# Nanobody side chains against cytochrome c oxidase assembly factor 6

The target was cytochrome c oxidase assembly factor 6 from Tremellales.

Target sequence: MFGLFSSSSSSPPPTTSTNPPNKAERQACWDSRDTYFTCLTDNGVRLAGEEGKGVCEKEKEVYSRNCGKSWIDYFNKRRALELRQKATFDAASKQRDENPANVGR

Starting nanobody, numbered sequentially along the chain: QVQLQESGGGLVQAGGSLRLSCAASGTIFSIDFMGWYRQAPGKERELVAGIFDDGSTIYADSVKSRFTISRDNAKNTVYLQMNSLKPEDTAVYYCAADSPDDPSDQYWGQGTQVTVSS

Predicted complex (target, then binder):
Amino acid sequence: MFGLFSSSSSSPPPTTSTNPPNKAERQACWDSRDTYFTCLTDNGVRLAGEEGKGVCEKEKEVYSRNCGKSWIDYFNKRRALELRQKATFDAASKQRDENPANVGR
Amino acid sequence: QVQLQESGGGLVQAGGSLRLSCAASGTIFSIDFMGWYRQAPGKERELVAGIFDDGSTIYADSVKSRFTISRDNAKNTVYLQMNSLKPEDTAVYYCAADSPDDPSDQYWGQGTQVTVSS
């Protein structure tokens, strides 16, 4: 076991308990969120929950174990909003780049 | 840094009400969640209520029908209205503020004592 002062590597209980998550539990939740969201992005999945059978299932399971339900709902909603805003920004940028008056080579 | 200051605690008889306030100040670049935890003597600190920046809320089962959390984004202030107080609600109440982007960005107030006598 490496990392002597961080030997709290024991799997914490689900963060749905009444206790506030400690730093390790928060880190596990945030990390597993990022791992799941990266997997979704790498597989071209826009909305969490729409990935289809077998896609990112392990990542989703870890995420669901490490984060409280309310945080999962919030993070998923926030990602969806951010991707919608990004799609709008990218469409506007592409439209400007393809505008005949302003398109350079 | 964010600084959190709680107020509104005190002594109240069972069945009474209190309203807690938590004001955030300092360098505030992102506070996506604000909430209340409580710690009774000899017990661990537990979630009471929280509110996200989109207005969605969470409550502990033990307080769900009696407590209401609200947020005034213009003042960076959250409120906890506590009704139908019971002696079991006696605790120090702590305000917390989180950024969901960085687990190290968690801020705590100094706490305010709530004592419910029968």
């Amino acid at each position: 076991m490496f990392g002597l002062f961080s030997s709290s590597s024991s799997s914490p209980p689900p963060t749905t308990s009444t206790n506030p998550p400690n730093k390790a539990e928060r880190q596990a939740c945030w990390d597993s969120r990022d791992t799941y969201f990266t997997c979704l992005t790498d597989n071209g999945v826009r909305l969490a929950g729409e990935e289809g059978k077998g896609v990112c299932e392990k990542e989703k399971e870890v995420y669901s174990r490490n984060c409280g339900k309310s945080w999962i709902d919030y993070f998923n909603k926030r990602r969806a909003l951010e991707l919608r805003q990004k799609a709008t920004f990218d469409a506007a940028s592409k439209q400007r780049d393809e505008n005949p008056a302003n398109v350079g080579r | 840094q964010v600084q959190l200051q709680e107020s509104g605690g005190g002594l109240v008889q069972a069945g009474g009400s209190l309203r807690l306030s938590c004001a955030a100040s300092g360098t505030i670049f992102s506070i996506d969640f604000m909430g209340w935890y409580r710690q009774a003597p000899g017990k661990e600190r537990e979630l009471v209520a929280g509110i996200f920046d989109d207005g969605s809320t969470i409550y502990a089962d033990s307080v769900k029908s009696r407590f209401t959390i609200s947020r005034d984004n213009a003042k960076n202030t959250v409120y906890l209205q506590m009704n139908s107080l019971k002696p079991e609600d006696t605790a120090v109440y702590y305000c917390a503020a989180d950024s969901p982007d960085d687990p190290s960005d968690q801020y705590w107030g100094q706490g305010t004592q709530v004592t419910v006598s029968s």

All structures and binding effects described here were computed, not measured.

## The CDR2 and CDR3 contacts

The first step, I58V/D102Y, ranked far lower than its parent, the starting nanobody. Ile58 in CDR2 had rested against target Ser70, while Asp102 in CDR3 only grazed target Arg26 and Trp30. One side chain shrank and the other became a bulky ring, but the variant could not be placed reliably, leaving the cause open.

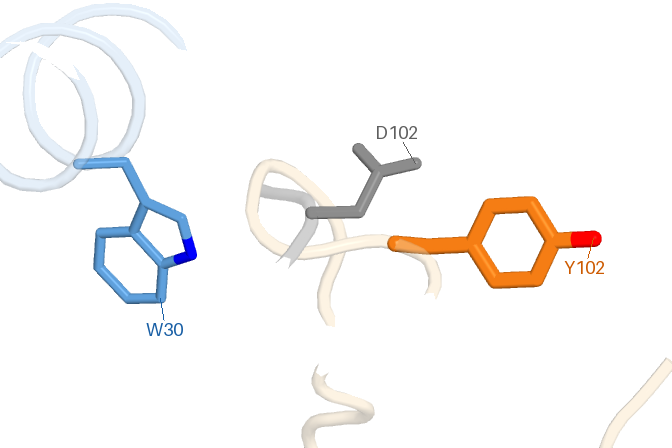
D102Y near target Trp30, with the old side chain in gray, the new one in orange and the target in blue. Here and below, any dashes link polar atoms that lie close in one sampled model; the description keeps to bonds found in a majority of the models.

With D54N/D98S, the modelled interaction got weaker. Asp54 in CDR2 had formed a salt bridge with target Lys77, and Asp98 in CDR3 another with target Arg26. No dependable pose emerged, but neutral side chains cannot form those ion pairs, a plausible reason for the decline.

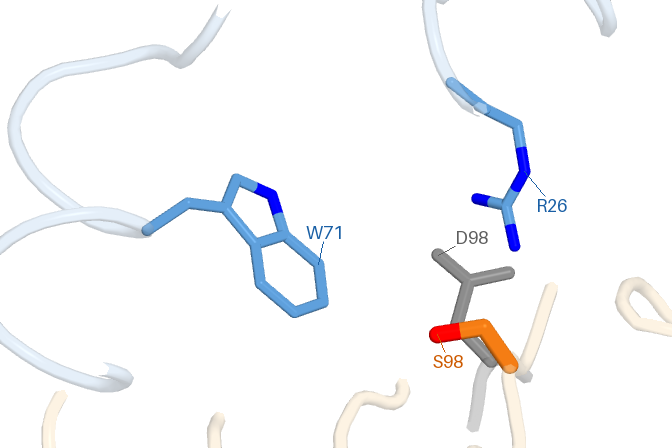
D98S beside target Arg26 and Trp71.

F52M/D102F underperformed badly in silico. Phe52 in CDR2 had lain against target Ser70, Trp71 and Tyr74, where flexible methionine may be a poor substitute for a flat ring. The variant's placement was uncertain, and the added bulk at binder position 102 could also have contributed.

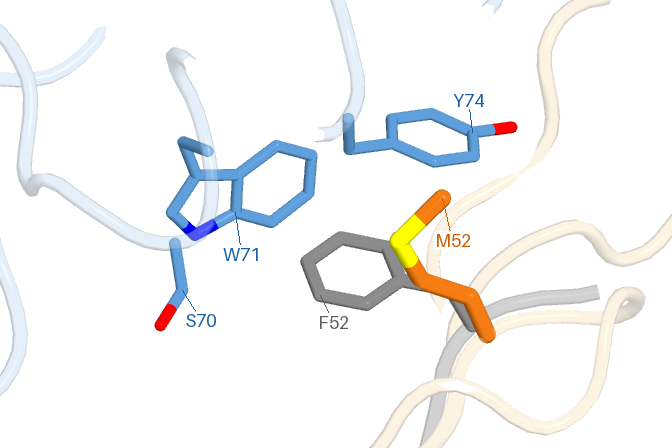
F52M beside target Ser70, Trp71 and Tyr74.

F52I/P103L was a much poorer predicted binder, with no trustworthy pose. Besides losing the Phe52 ring, it gave up Pro103 in CDR3, which had touched target Arg26, Gln27 and Trp30 and hydrogen-bonded to Arg26 through its backbone. Both replacements were hydrophobic, so shape or loop rigidity may have mattered.

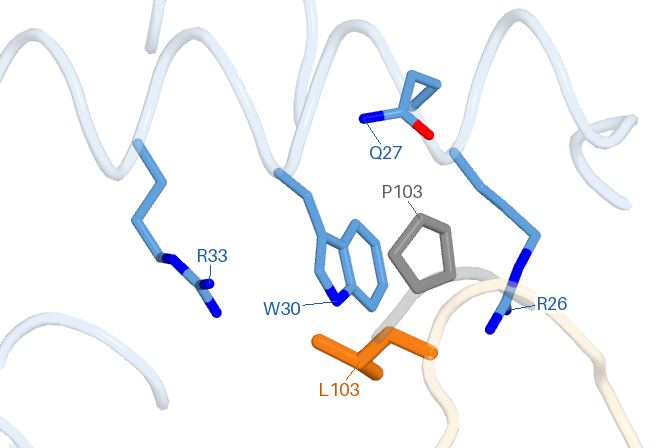
P103L among target Arg26, Gln27, Trp30 and Arg33.

S99K/D102E was predicted to impair binding severely. Both CDR3 residues had only brushed target Arg26 and Trp30, so the old contacts did not explain the loss, and new ones could not be assigned. A lysine near that arginine might have been repelled.

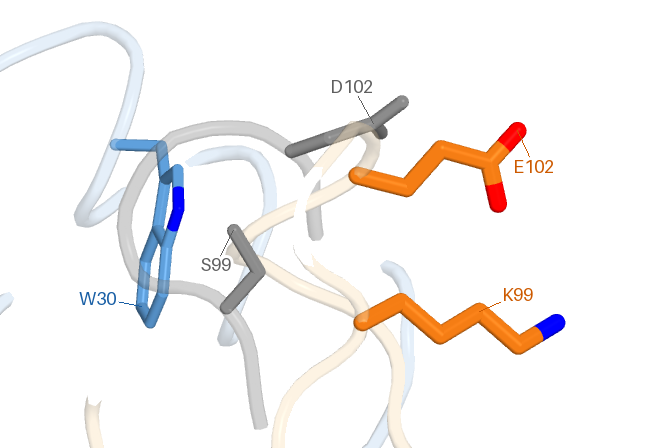
S99K/D102E near target Trp30.

After F52L/S99I, the design ranked far lower and had no well-defined pose. Leucine removed the binder's aromatic partner for target Trp71 and Tyr74, while isoleucine put a branched, nonpolar group in place of a small serine in CDR3. Their effects could not be separated.

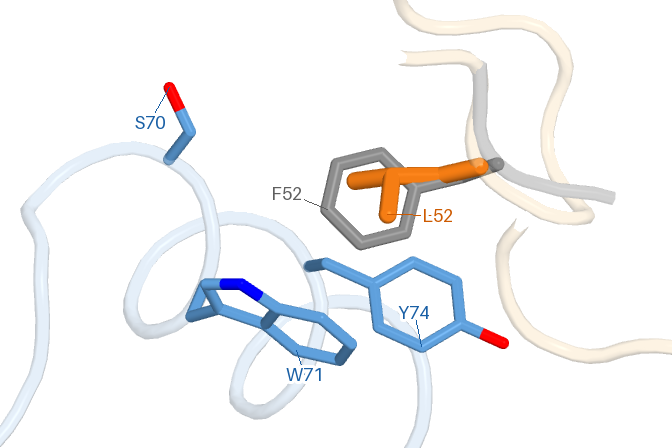
F52L against target Ser70, Trp71 and Tyr74.

D53V/D102I made the modelled interaction much weaker. Asp53 in CDR2 had both touched and hydrogen-bonded to target Tyr74, and valine has no polar side-chain group to offer. With two acids removed and the pose unresolved, that was only a partial explanation.

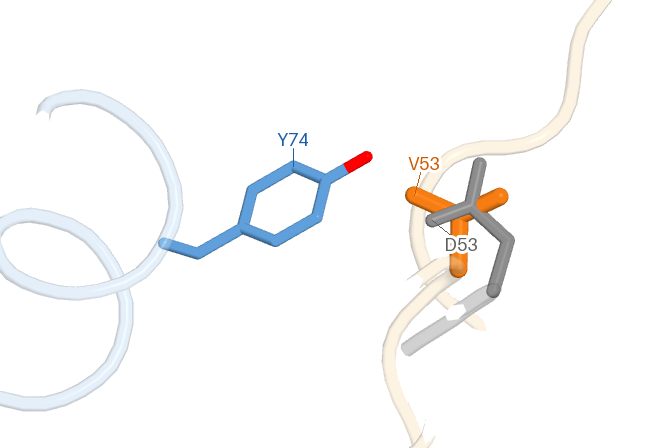
D53V next to target Tyr74.

P100G/P103S fell far behind the parent in silico and could not be positioned with confidence. Pro100 in CDR3 had nestled against target Tyr74, Phe75 and Arg78, its backbone hydrogen-bonding to target Trp30 and Arg33. Replacing both prolines probably cost nonpolar surface and loosened the loop.

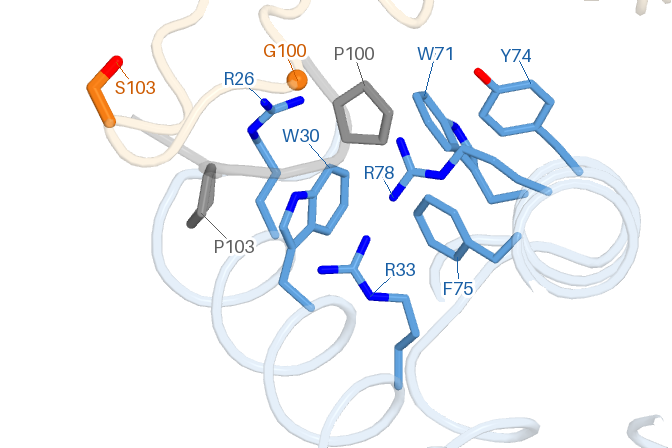
P100G/P103S with target Arg26, Trp30, Arg33, Trp71, Tyr74, Phe75 and Arg78.

## Around the target's Ser70 and Tyr74

D53R, on its own, gave a poorer predicted binder. The swap replaced the short acid bonded to target Tyr74 with a long cation, in a region that also held target Lys77 and Arg78. Repulsion or a lost hydrogen bond would fit, though no reliable pose was available to check.

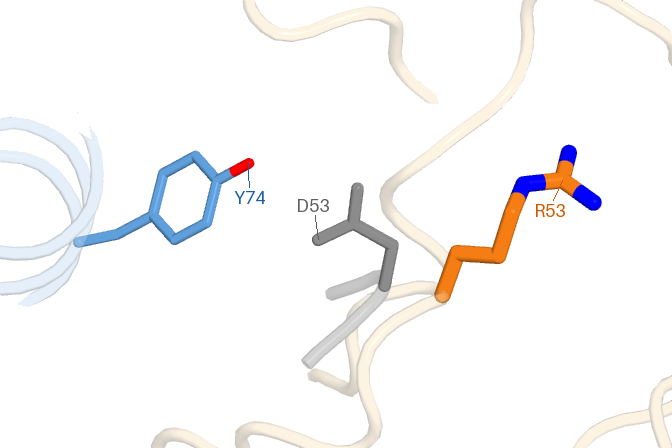
D53R alongside target Tyr74.

D53S/P100V ranked far below the parent. Serine may have been too short to keep the Asp53 hydrogen bond to target Tyr74, and valine removed proline's constraint on the CDR3 backbone. The complex was too uncertain to attribute the drop to either.

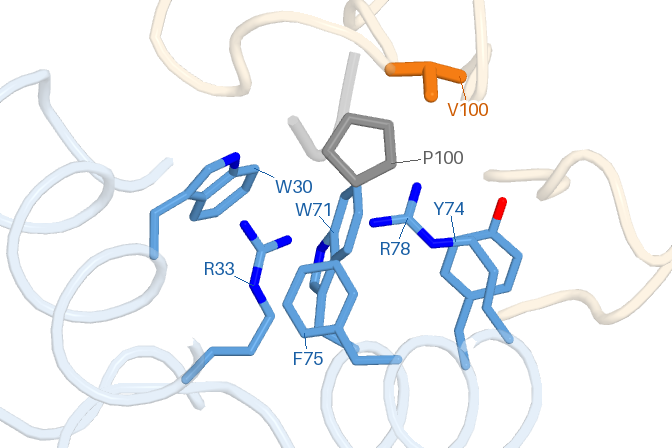
P100V among target Trp30, Arg33, Trp71, Tyr74, Phe75 and Arg78.

F52L/D102A was predicted to impair binding heavily, without a credible pose. The binder again lost the ring facing target Trp71 and Tyr74. Alanine added no bulk at position 102, so crowding there was an unlikely cause. The starting nanobody remained the parent.

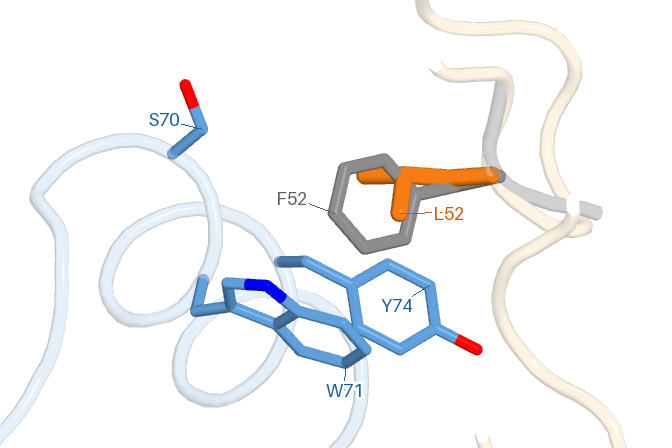
F52L facing target Ser70, Trp71 and Tyr74.

I58E outperformed the parent in silico. Glutamate kept isoleucine's contact with target Ser70 and added a hydrogen bond, suggesting that this small polar residue suited a polar partner. Elsewhere, binder Pro100 lost touch with target Tyr74. The variant became the new parent.

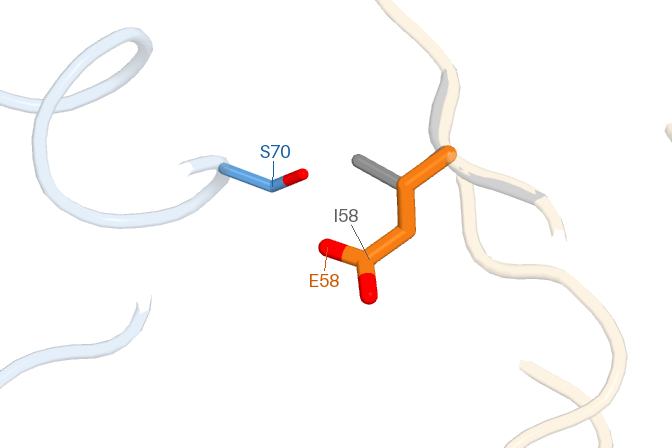
I58E beside target Ser70.

## The aromatic patch and the Arg26 helix

With S99N/P100V, the modelled interaction got stronger, and both swaps were carried forward. Like the serine before it, Asn99 only skimmed target Arg26 and Trp30. Val100 kept contact with target Trp30 and Phe75 and the backbone bond to Arg33, and reached Trp71 and Tyr74 while leaving Arg78. Better filling of this aromatic patch was a plausible cause, though unproven in a double swap. P100V had fared badly alongside D53S, so its context evidently mattered.

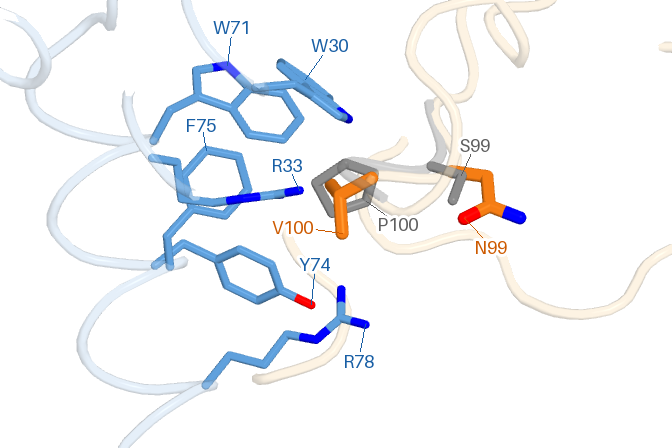
S99N/P100V with target Trp30, Arg33, Trp71, Tyr74, Phe75 and Arg78.

F52L alone produced a far poorer predicted binder that could not be placed reliably. This isolated the cost of replacing Phe52. Leucine is similarly hydrophobic, so the contact with target Ser70, Trp71 and Tyr74 probably depended on the ring's breadth and flatness.

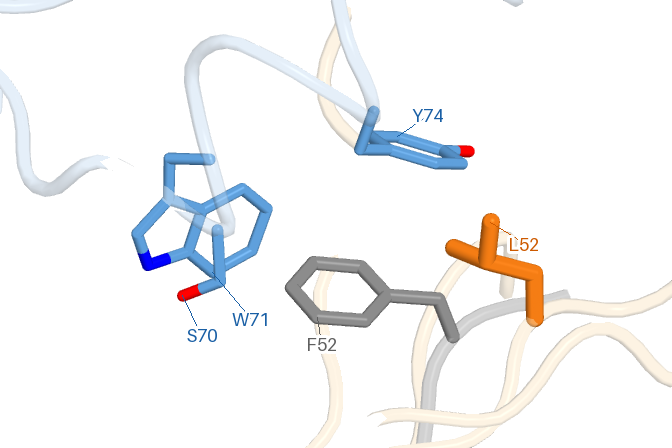
F52L next to target Ser70, Trp71 and Tyr74.

F52V/E58Q underperformed by a wide margin in silico, leaving the pose undetermined. Valine offered even less surface to the target's aromatics, while glutamine dropped the charge of Glu58 but could in principle still bond to target Ser70. Losing the ring was the likelier cause.

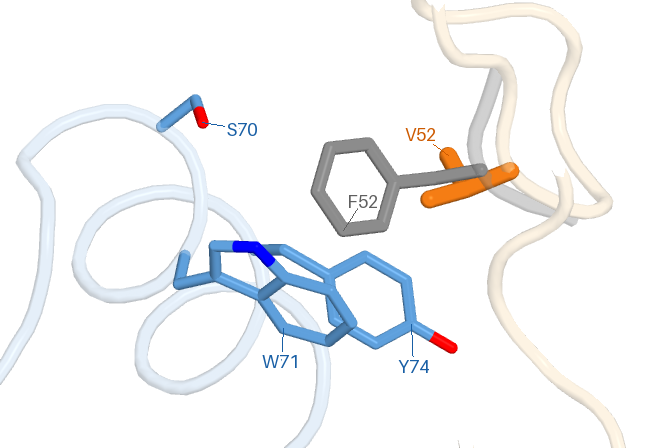
F52V near target Ser70, Trp71 and Tyr74.

V100I/P103F was predicted to improve binding, and the variant became the parent. Ile100 touched target Trp71, Tyr74, Phe75 and now Arg78, with backbone hydrogen bonds to Trp30 and Arg33. Phe103 preserved the proline's contacts, including the backbone bond to target Arg26, and extended to Lys23. The larger nonpolar surfaces may together have outweighed the loss of the salt bridge between binder Asp101 and target Arg78.

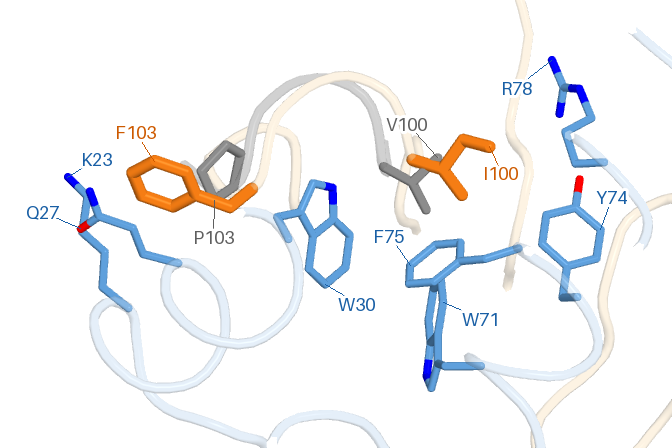
V100I/P103F among target Lys23, Gln27, Trp30, Trp71, Tyr74, Phe75 and Arg78.

D53P/I100V ranked lower and was not kept. Pro53 still touched target Tyr74 but lost the hydrogen bond, whereas Val100 contacted the same target residues as isoleucine. The salt bridge to target Arg78 passed from binder Asp32 to Asp101. The missing Tyr74 bond was a reasonable suspect, though the smaller valine may have contributed.

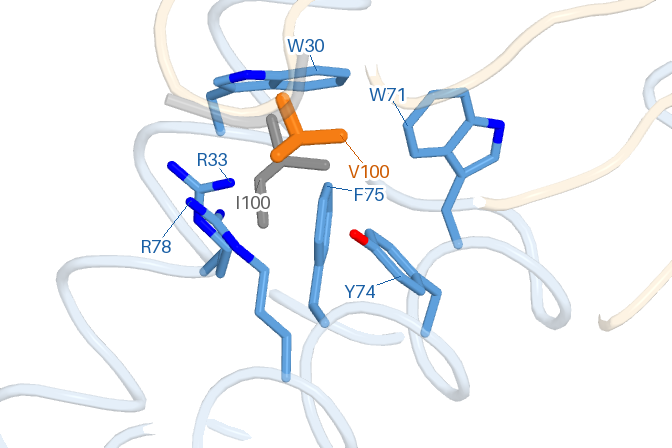
I100V with target Trp30, Arg33, Trp71, Tyr74, Phe75 and Arg78.

## The whole interface

The best design carried I58E/S99N/P100I/P103F. It ranked far higher than the starting nanobody, and its predicted interface was moderately confident.

Final sequence: QVQLQESGGGLVQAGGSLRLSCAASGTIFSIDFMGWYRQAPGKERELVAGIFDDGSTEYADSVKSRFTISRDNAKNTVYLQMNSLKPEDTAVYYCAADNIDDFSDQYWGQGTQVTVSS

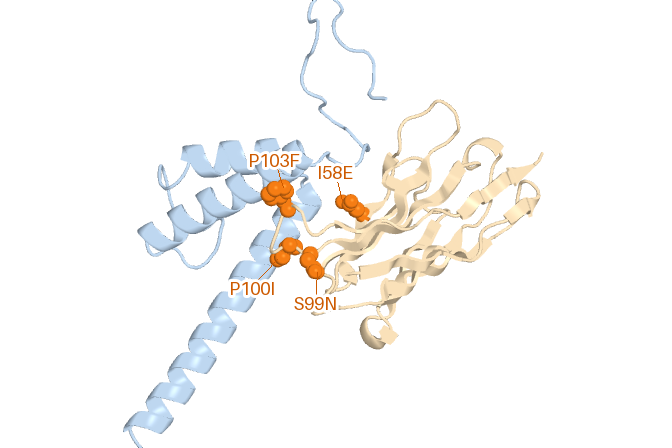
The final complex, with the target in pale blue, the binder in pale orange and the changed side chains as orange spheres.

The predictions favored nonpolar side chains against the target's helical aromatics: phenylalanine at binder position 52 against Trp71 and Tyr74, and isoleucine or valine at 100 against Trp71, Tyr74 and Phe75. The best design also laid Phe103 along the target helix from Lys23 to Trp30, although the gains involving 100 and 103 came only in paired swaps.

Around that core, the models favored acids: binder Glu58 and Asp53 for hydrogen bonds to target Ser70 and Tyr74, and Asp32, Asp54 and Asp98 opposite target Arg78, Lys77 and Arg26. Binder Phe33 against target Trp71, and framework residues such as Tyr37, Glu44, Leu47 and Trp108 against the target's Thr18–Pro20 loop, also contributed contacts but were never varied.

The predictions argued against aliphatic side chains at binder position 52, replacing Asp53, neutralizing Asp54 and Asp98 together, and shrinking 100 and 103 together. Every variant that changed Asp102 also ranked far lower, but always with a second swap, so keeping it was a precaution rather than a demonstrated requirement.